Side-chain substitutions in a minibinder against a bacterial nucleotidyltransferase

Our target was a bacterial nucleotidyltransferase, or possibly one domain of it, with this sequence: MSNKPKLQSFRKSVANLKSILVESKTGIVRDAAIKRYELCYELSWKSVQDALRNEGLEICKSPKGCFKQAFKLGWIEEEEAYADMVQNRNLTTHTYNEDLADEIYNNLGEYLSLFESLVVKLEAQRA

The site was a mostly helical surface, rich in acidic and amide side chains, with some exposed leucines and a short loop. Facing it was a 64-residue minibinder, which started as: NPDAEEIDFLKWFLKENREGLSKEEQQAIVQEMLKLMREKKAQRKARAAARKKAKALGLPPPPQ

Co-folded model of the target and the binder:
């Protein structure tokens, strides 16, 4: 039985993030969306690691390093948007402030698009 | 990027000094962080739009 790696989990996490972002915003929905985003984020750079490993390339060791490598390889096209996402991810560990949580939530639509594009690129690498 | 560095400094400052800051002071720091985050995003979007326009016109990309 094939134990599908982080890429299948990454795709599922992206679908889960998409589904909560169409719900009417409440504090609960916002907080759940941020948690779903955090999972997407972790699986995204771990999936880049796996893709580098599968290509026999030097394996990146951090989210920032992995996104930089993915940009060099053409797996992502929006390097600055990913850099902003890395910074905003670091802020989610301290989202006790409602205004900060709302600001992070307001960016999740853009991040969803980044993740969707990356999933497509990584799936194409497996083919 | 100076705005990204300032956001990181404000996050660090808030974390290290929370117990010595009033709720009002903490909120002021958060509002400054939000302002910088919004300005940084607007600048990024403007640079992306300028690059797209230059490419459509066959010109070299504008400087960052």

The binder's first helix lay against target residues Q87 and L91. Its second ran from the target's N97, past L100 and E103, to an acidic patch formed by E80, D84 and E110. Keep in mind that every structure and binding outcome here was computed, and none was measured.

1. We begin in the binder's second helix with R38E, which was predicted to weaken binding relative to the starting design. The arginine had rested against the target's E103 and formed a salt bridge with it. The variant could not be placed reliably on the target, but a likely explanation is that glutamate turned an attraction into a repulsion.

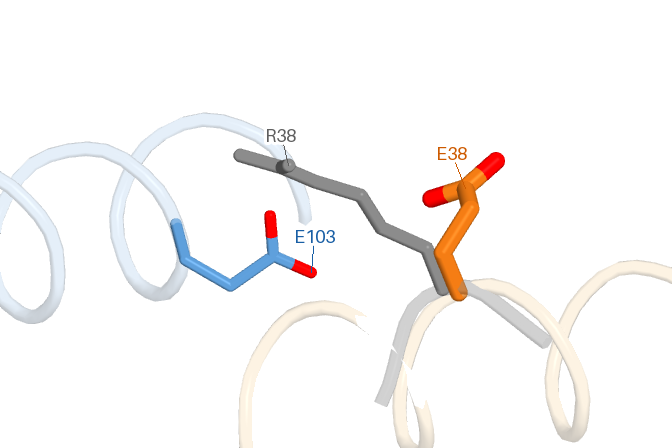
R38E beside target E103, with the old side chain in gray, the new one in orange and target residues in blue. Dashes in these pictures mark polar contacts in a single prediction; the text counts only contacts that most of the models share.

2. R44K, farther along that helix, was disfavored by the calculation. Arginine had lain across the target's E80 and A81 while pairing with D84 and E110. With lysine there was no trustworthy model of the complex. Since the charge was preserved, we can infer that arginine's reach and broad guanidinium group mattered.

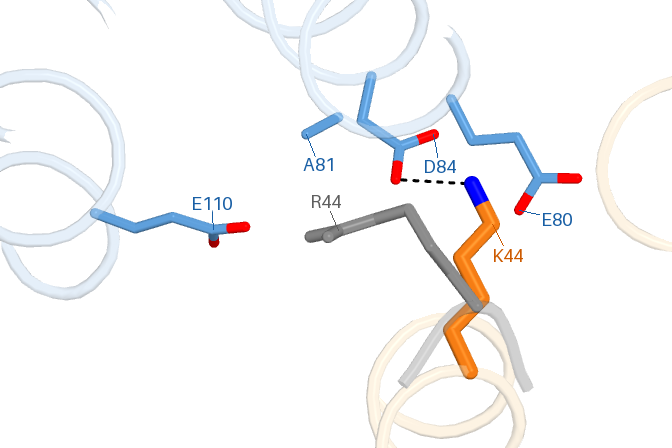
R44K with target residues E80, A81, D84 and E110.

3. The opposite exchange one turn earlier, K40R, left predicted binding about the same. Arginine kept the lysine's salt bridge to target D84 but lost its hydrogen bond to Q87, suggesting that this bond was dispensable. The starting design remained the running best.

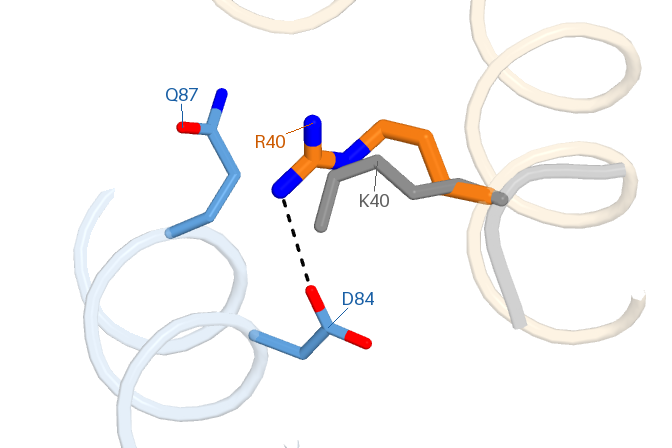
K40R with target residues D84 and Q87.

4. I7V/M37V shortened a side chain in each helix, with no clear predicted effect. V7 only grazed the target's Q87 and L91, while V37 stayed against L91 but no longer reached E103. The hydrogen bonds from binder A4 and D8 to Q87 also disappeared. The interface apparently tolerated these losses, but the pair was not kept.

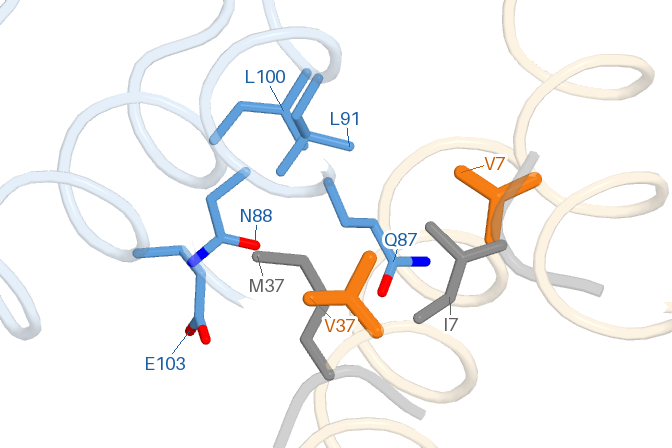
M37V and I7V among target residues Q87, N88, L91, L100 and E103.

5. With A4N/R44K, the modelled interaction got weaker. A4, in the binder's first helix, had made a backbone hydrogen bond to target Q87, and R44 had engaged the acidic patch. No dependable bound arrangement emerged. R44K had been disfavored alone and could account for this, leaving the role of A4N unknown.

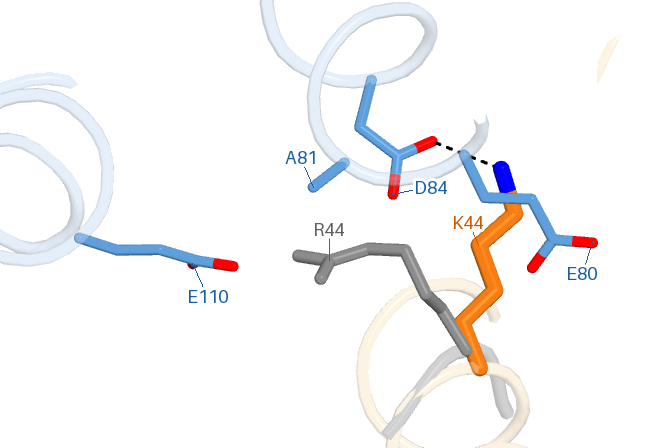
The R44K substitution near target E80, A81, D84 and E110.

6. The calculation was indifferent to K41L, in the second helix. Lysine had hydrogen-bonded to target N107, whereas leucine merely brushed N107 and E110. That bond seemed to contribute little, perhaps because water competes well for polar groups, and the lysine stayed.

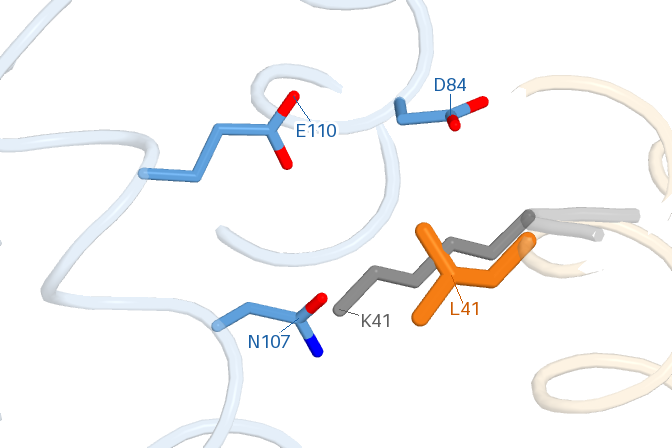
K41L with target residues D84, N107 and E110.

7. L34I/K40A, both in the second helix, came out level with the starting design in predicted binding. Isoleucine sat against the target's D99, L100 and E103, as leucine had. Alanine gave up the salt bridge to D84 and the hydrogen bond to Q87. A pair like this cannot tell us whether both substitutions were neutral or whether they cancelled.

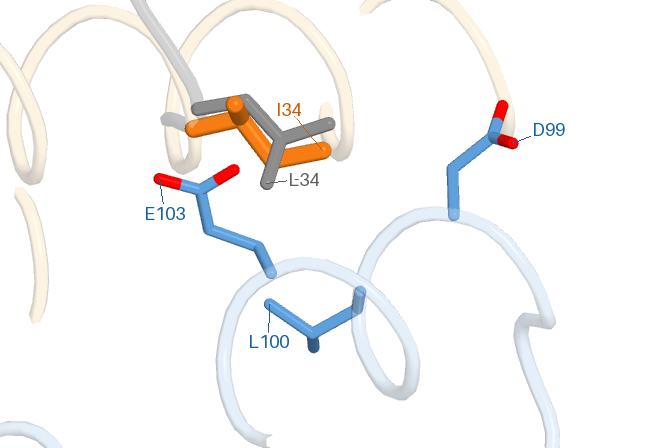
The L34I substitution near target D99, L100 and E103.

8. L34I alone was strongly favored by the calculation and became the running best. Its target neighbours were still D99, L100 and E103, so the contacts alone did not explain the gain. Isoleucine branches closer to the backbone and may have fitted that surface more snugly. Looking back, K40A had apparently cancelled this benefit, which argues for a positive charge opposite D84.

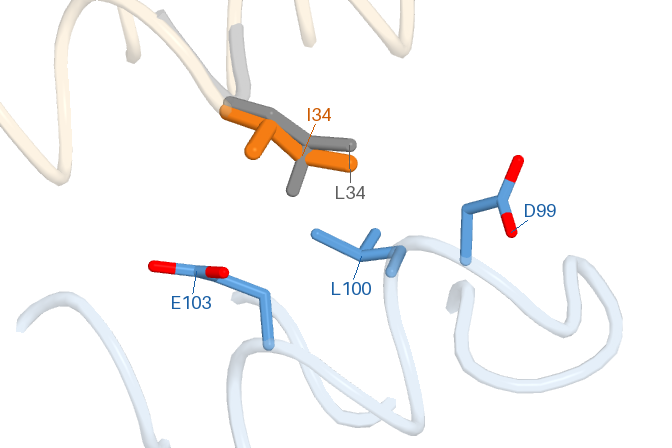
L34I with target residues D99, L100 and E103.

9. On that background, F13Y was predicted to strengthen binding greatly, and it too was carried forward. Neither ring made a lasting contact with the target from this position in the first helix. The added hydroxyl might have influenced the binder's own structure, but the interface offered no explanation.

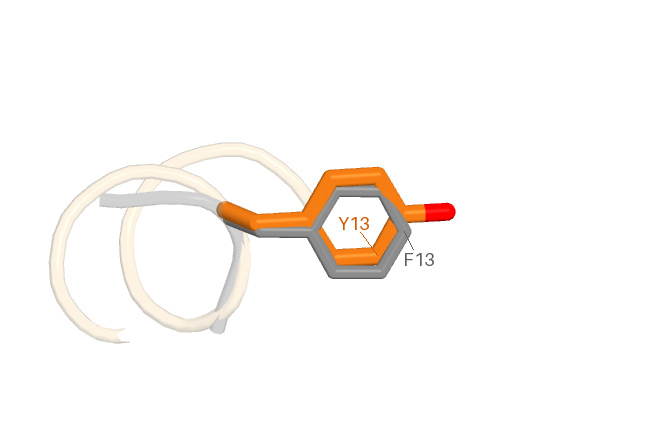
F13Y, with no target residue close enough to be drawn.

10. For D3L/K11A, also in the first helix, the predicted effect was positive, and both substitutions joined the running best. Position 3 had no persistent target contact before or after. K11 had hydrogen-bonded to the backbone of target N90 and leaned on L91 and H94; A11 instead made a backbone hydrogen bond to H94. A small, helix-friendly residue may have seated better there, though neither substitution was tested alone.

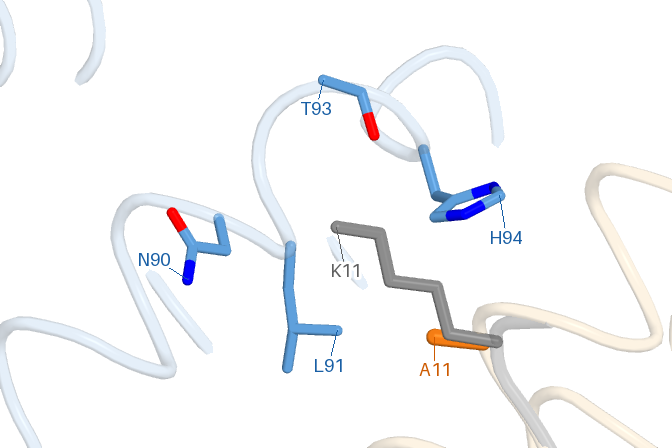
K11A with target residues N90, L91, T93 and H94.

11. Back in the second helix, K45H made no appreciable difference to the modelled interaction and was dropped. The lysine's salt bridge to target E110 gave way to a glancing contact. Binder R44 also paired with E110 in the running best, which may have made the lysine redundant.

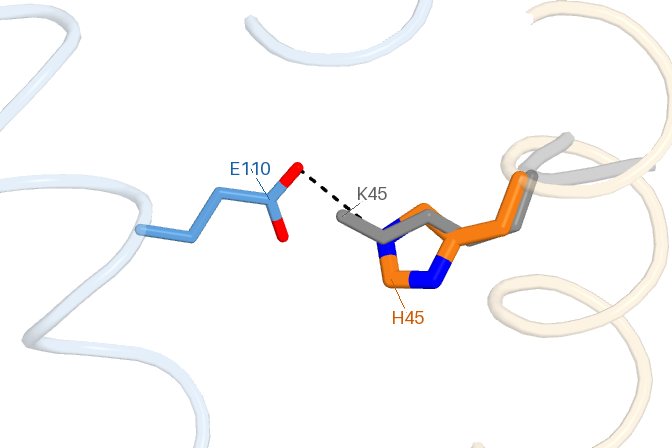
K45H beside target residue E110.

12. V30I/K45L was neither favored nor disfavored by the calculation. In the second helix, I30 kept valine's contact with target N97 and extended to L100, while L45 had no stable partner. A gain could have offset a loss, but given K45H, the simpler reading is that neither mattered much. Neither was retained.

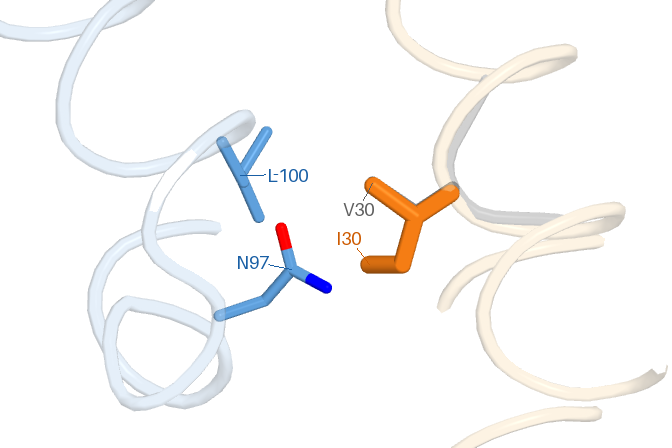
V30I with target residues N97 and L100.

13. Predicted binding held steady with D8N, in the first helix. Asparagine hydrogen-bonded to target Q87 just as aspartate had, so the negative charge seemed unnecessary for engaging this neutral amide. The running best kept its aspartate.

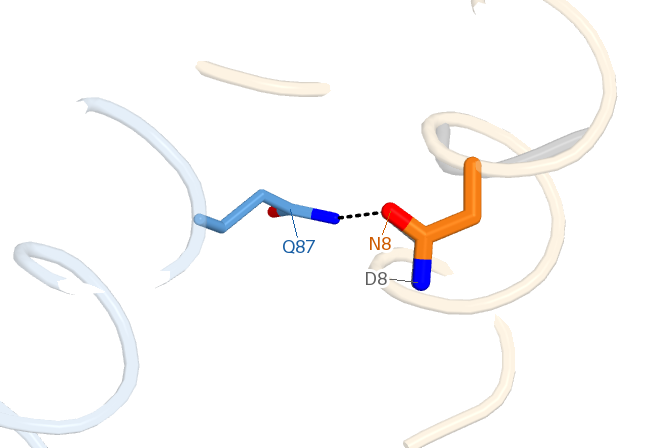
D8N beside target residue Q87.

14. R18K, later in the same helix, had a neutral predicted effect and was set aside. Both side chains lay against Y96 in the target's loop. Presumably either long, positively charged residue could serve beside that aromatic ring.

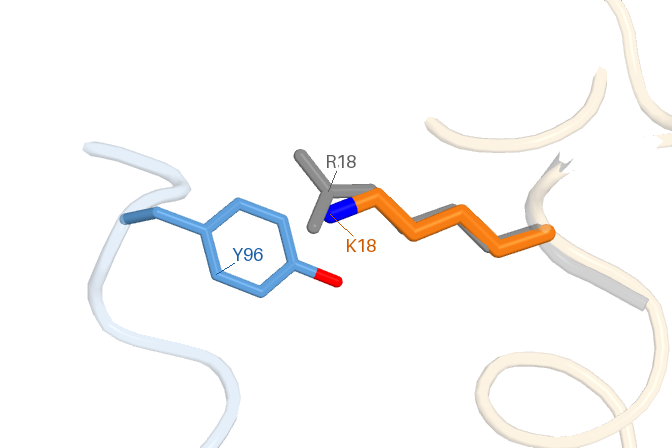
R18K beside target residue Y96.

15. With I7S/R44N, the modelled interaction got much weaker. Serine traded isoleucine's packing against target Q87 and L91 for a hydrogen bond to Q87. N44 still touched E80 and hydrogen-bonded to D84, but the salt bridges to D84 and E110 were gone. Elsewhere, binder A4 lost its bond to Q87, M37 its contact with L100, and K40 its bridge to D84. New contacts, from binder M33 to L91 and K41 to E110, did not compensate. Losing the arginine is a plausible cause, given R44K, although the serine may have contributed.

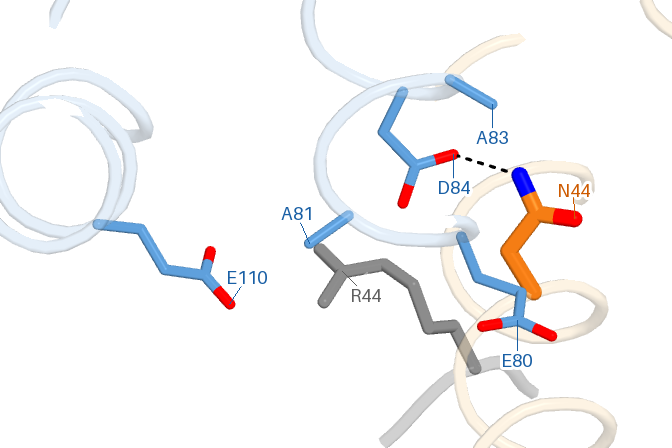
R44N with target residues E80, A81, A83, D84 and E110.

16. I7V by itself was predicted to bind about as well as the running best, which stood unchanged. Valine preserved the packing against target Q87 and L91, so a slightly smaller hydrophobic side chain appeared sufficient in this part of the first helix.

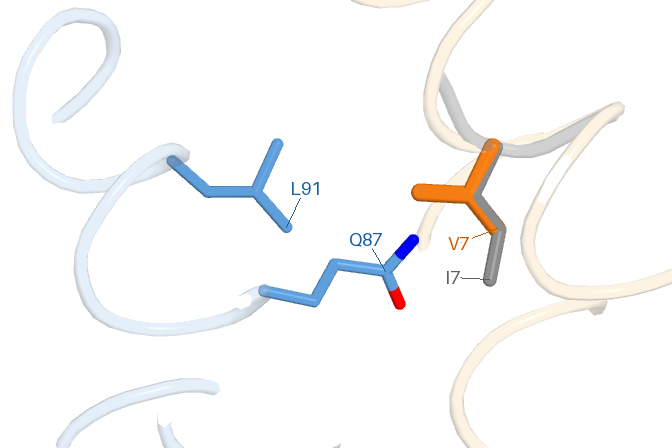
I7V with target residues Q87 and L91.

17. Early in the second helix, Q27N left the modelled interaction much as it was. Glutamine had hydrogen-bonded to the target's N97 and D99, which the shorter asparagine scarcely reached. Those bonds, at one end of the interface, seemed to add little, and the substitution was not adopted.

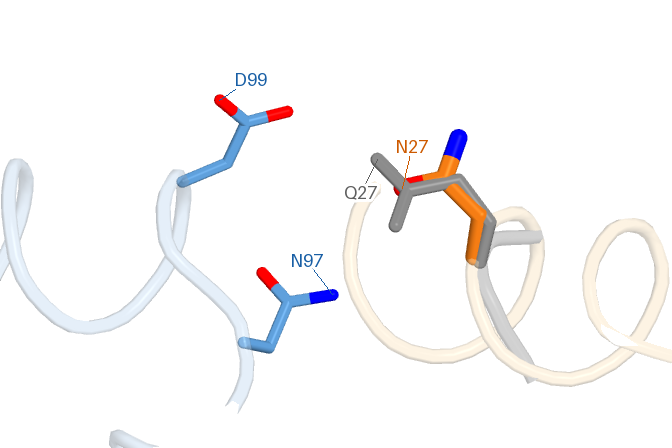
Q27N with target residues N97 and D99.

18. V30I/K40R brought no real change in predicted binding. I30 again added a contact with target L100, and R40 nestled against D84 while keeping both that salt bridge and the hydrogen bond to Q87. As in earlier variants, these similar side chains looked interchangeable, and the pair was not kept.

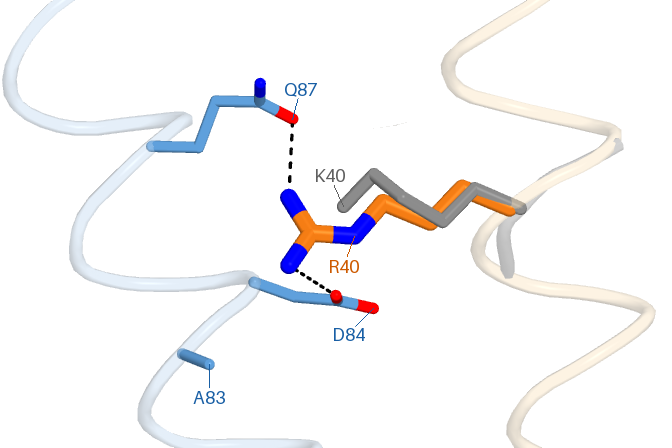
K40R with target residues A83, D84 and Q87.

That left variant 10, carrying D3L/K11A/F13Y/L34I, as the best overall. It was predicted to bind far more strongly than the starting design, with a confidently modelled interface. Its sequence was: NPLAEEIDFLAWYLKENREGLSKEEQQAIVQEMIKLMREKKAQRKARAAARKKAKALGLPPPPQ

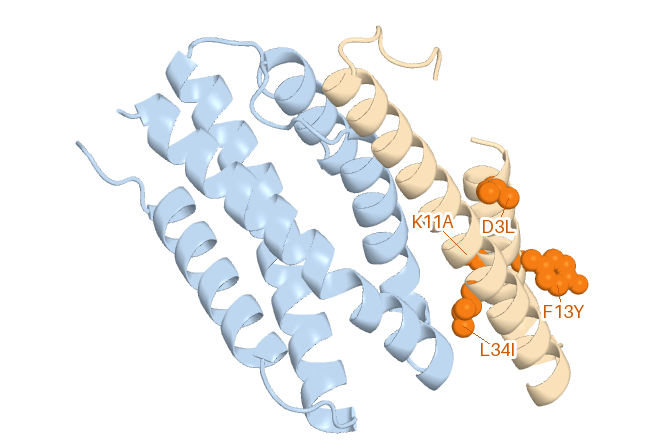
The whole final complex, with the target in pale blue, the binder in pale orange and side chains that differ from the start as orange spheres.

So what did this target want from a binder? The predictions favored a positively charged second helix along its acidic surface: arginine at binder position 44 spanning D84 and E110, arginine at 38 opposite E103, and lysine or arginine at 40 opposite D84. At 34, against target D99, L100 and E103, they strongly preferred isoleucine to leucine.

In the first helix, they accepted isoleucine or valine at 7, beside target Q87 and L91. They favored alanine at 11, next to target H94, in combination with leucine at 3, and tyrosine at 13 for reasons the contacts did not reveal. Binder positions 8, 18, 27, 30, 37, 41 and 45 tolerated the substitutions tried, and an extra contact was no guarantee of a predicted gain.

The predictions argued against an acidic residue at 38, against removing the charge at 40, and against replacing the arginine at 44, even with lysine.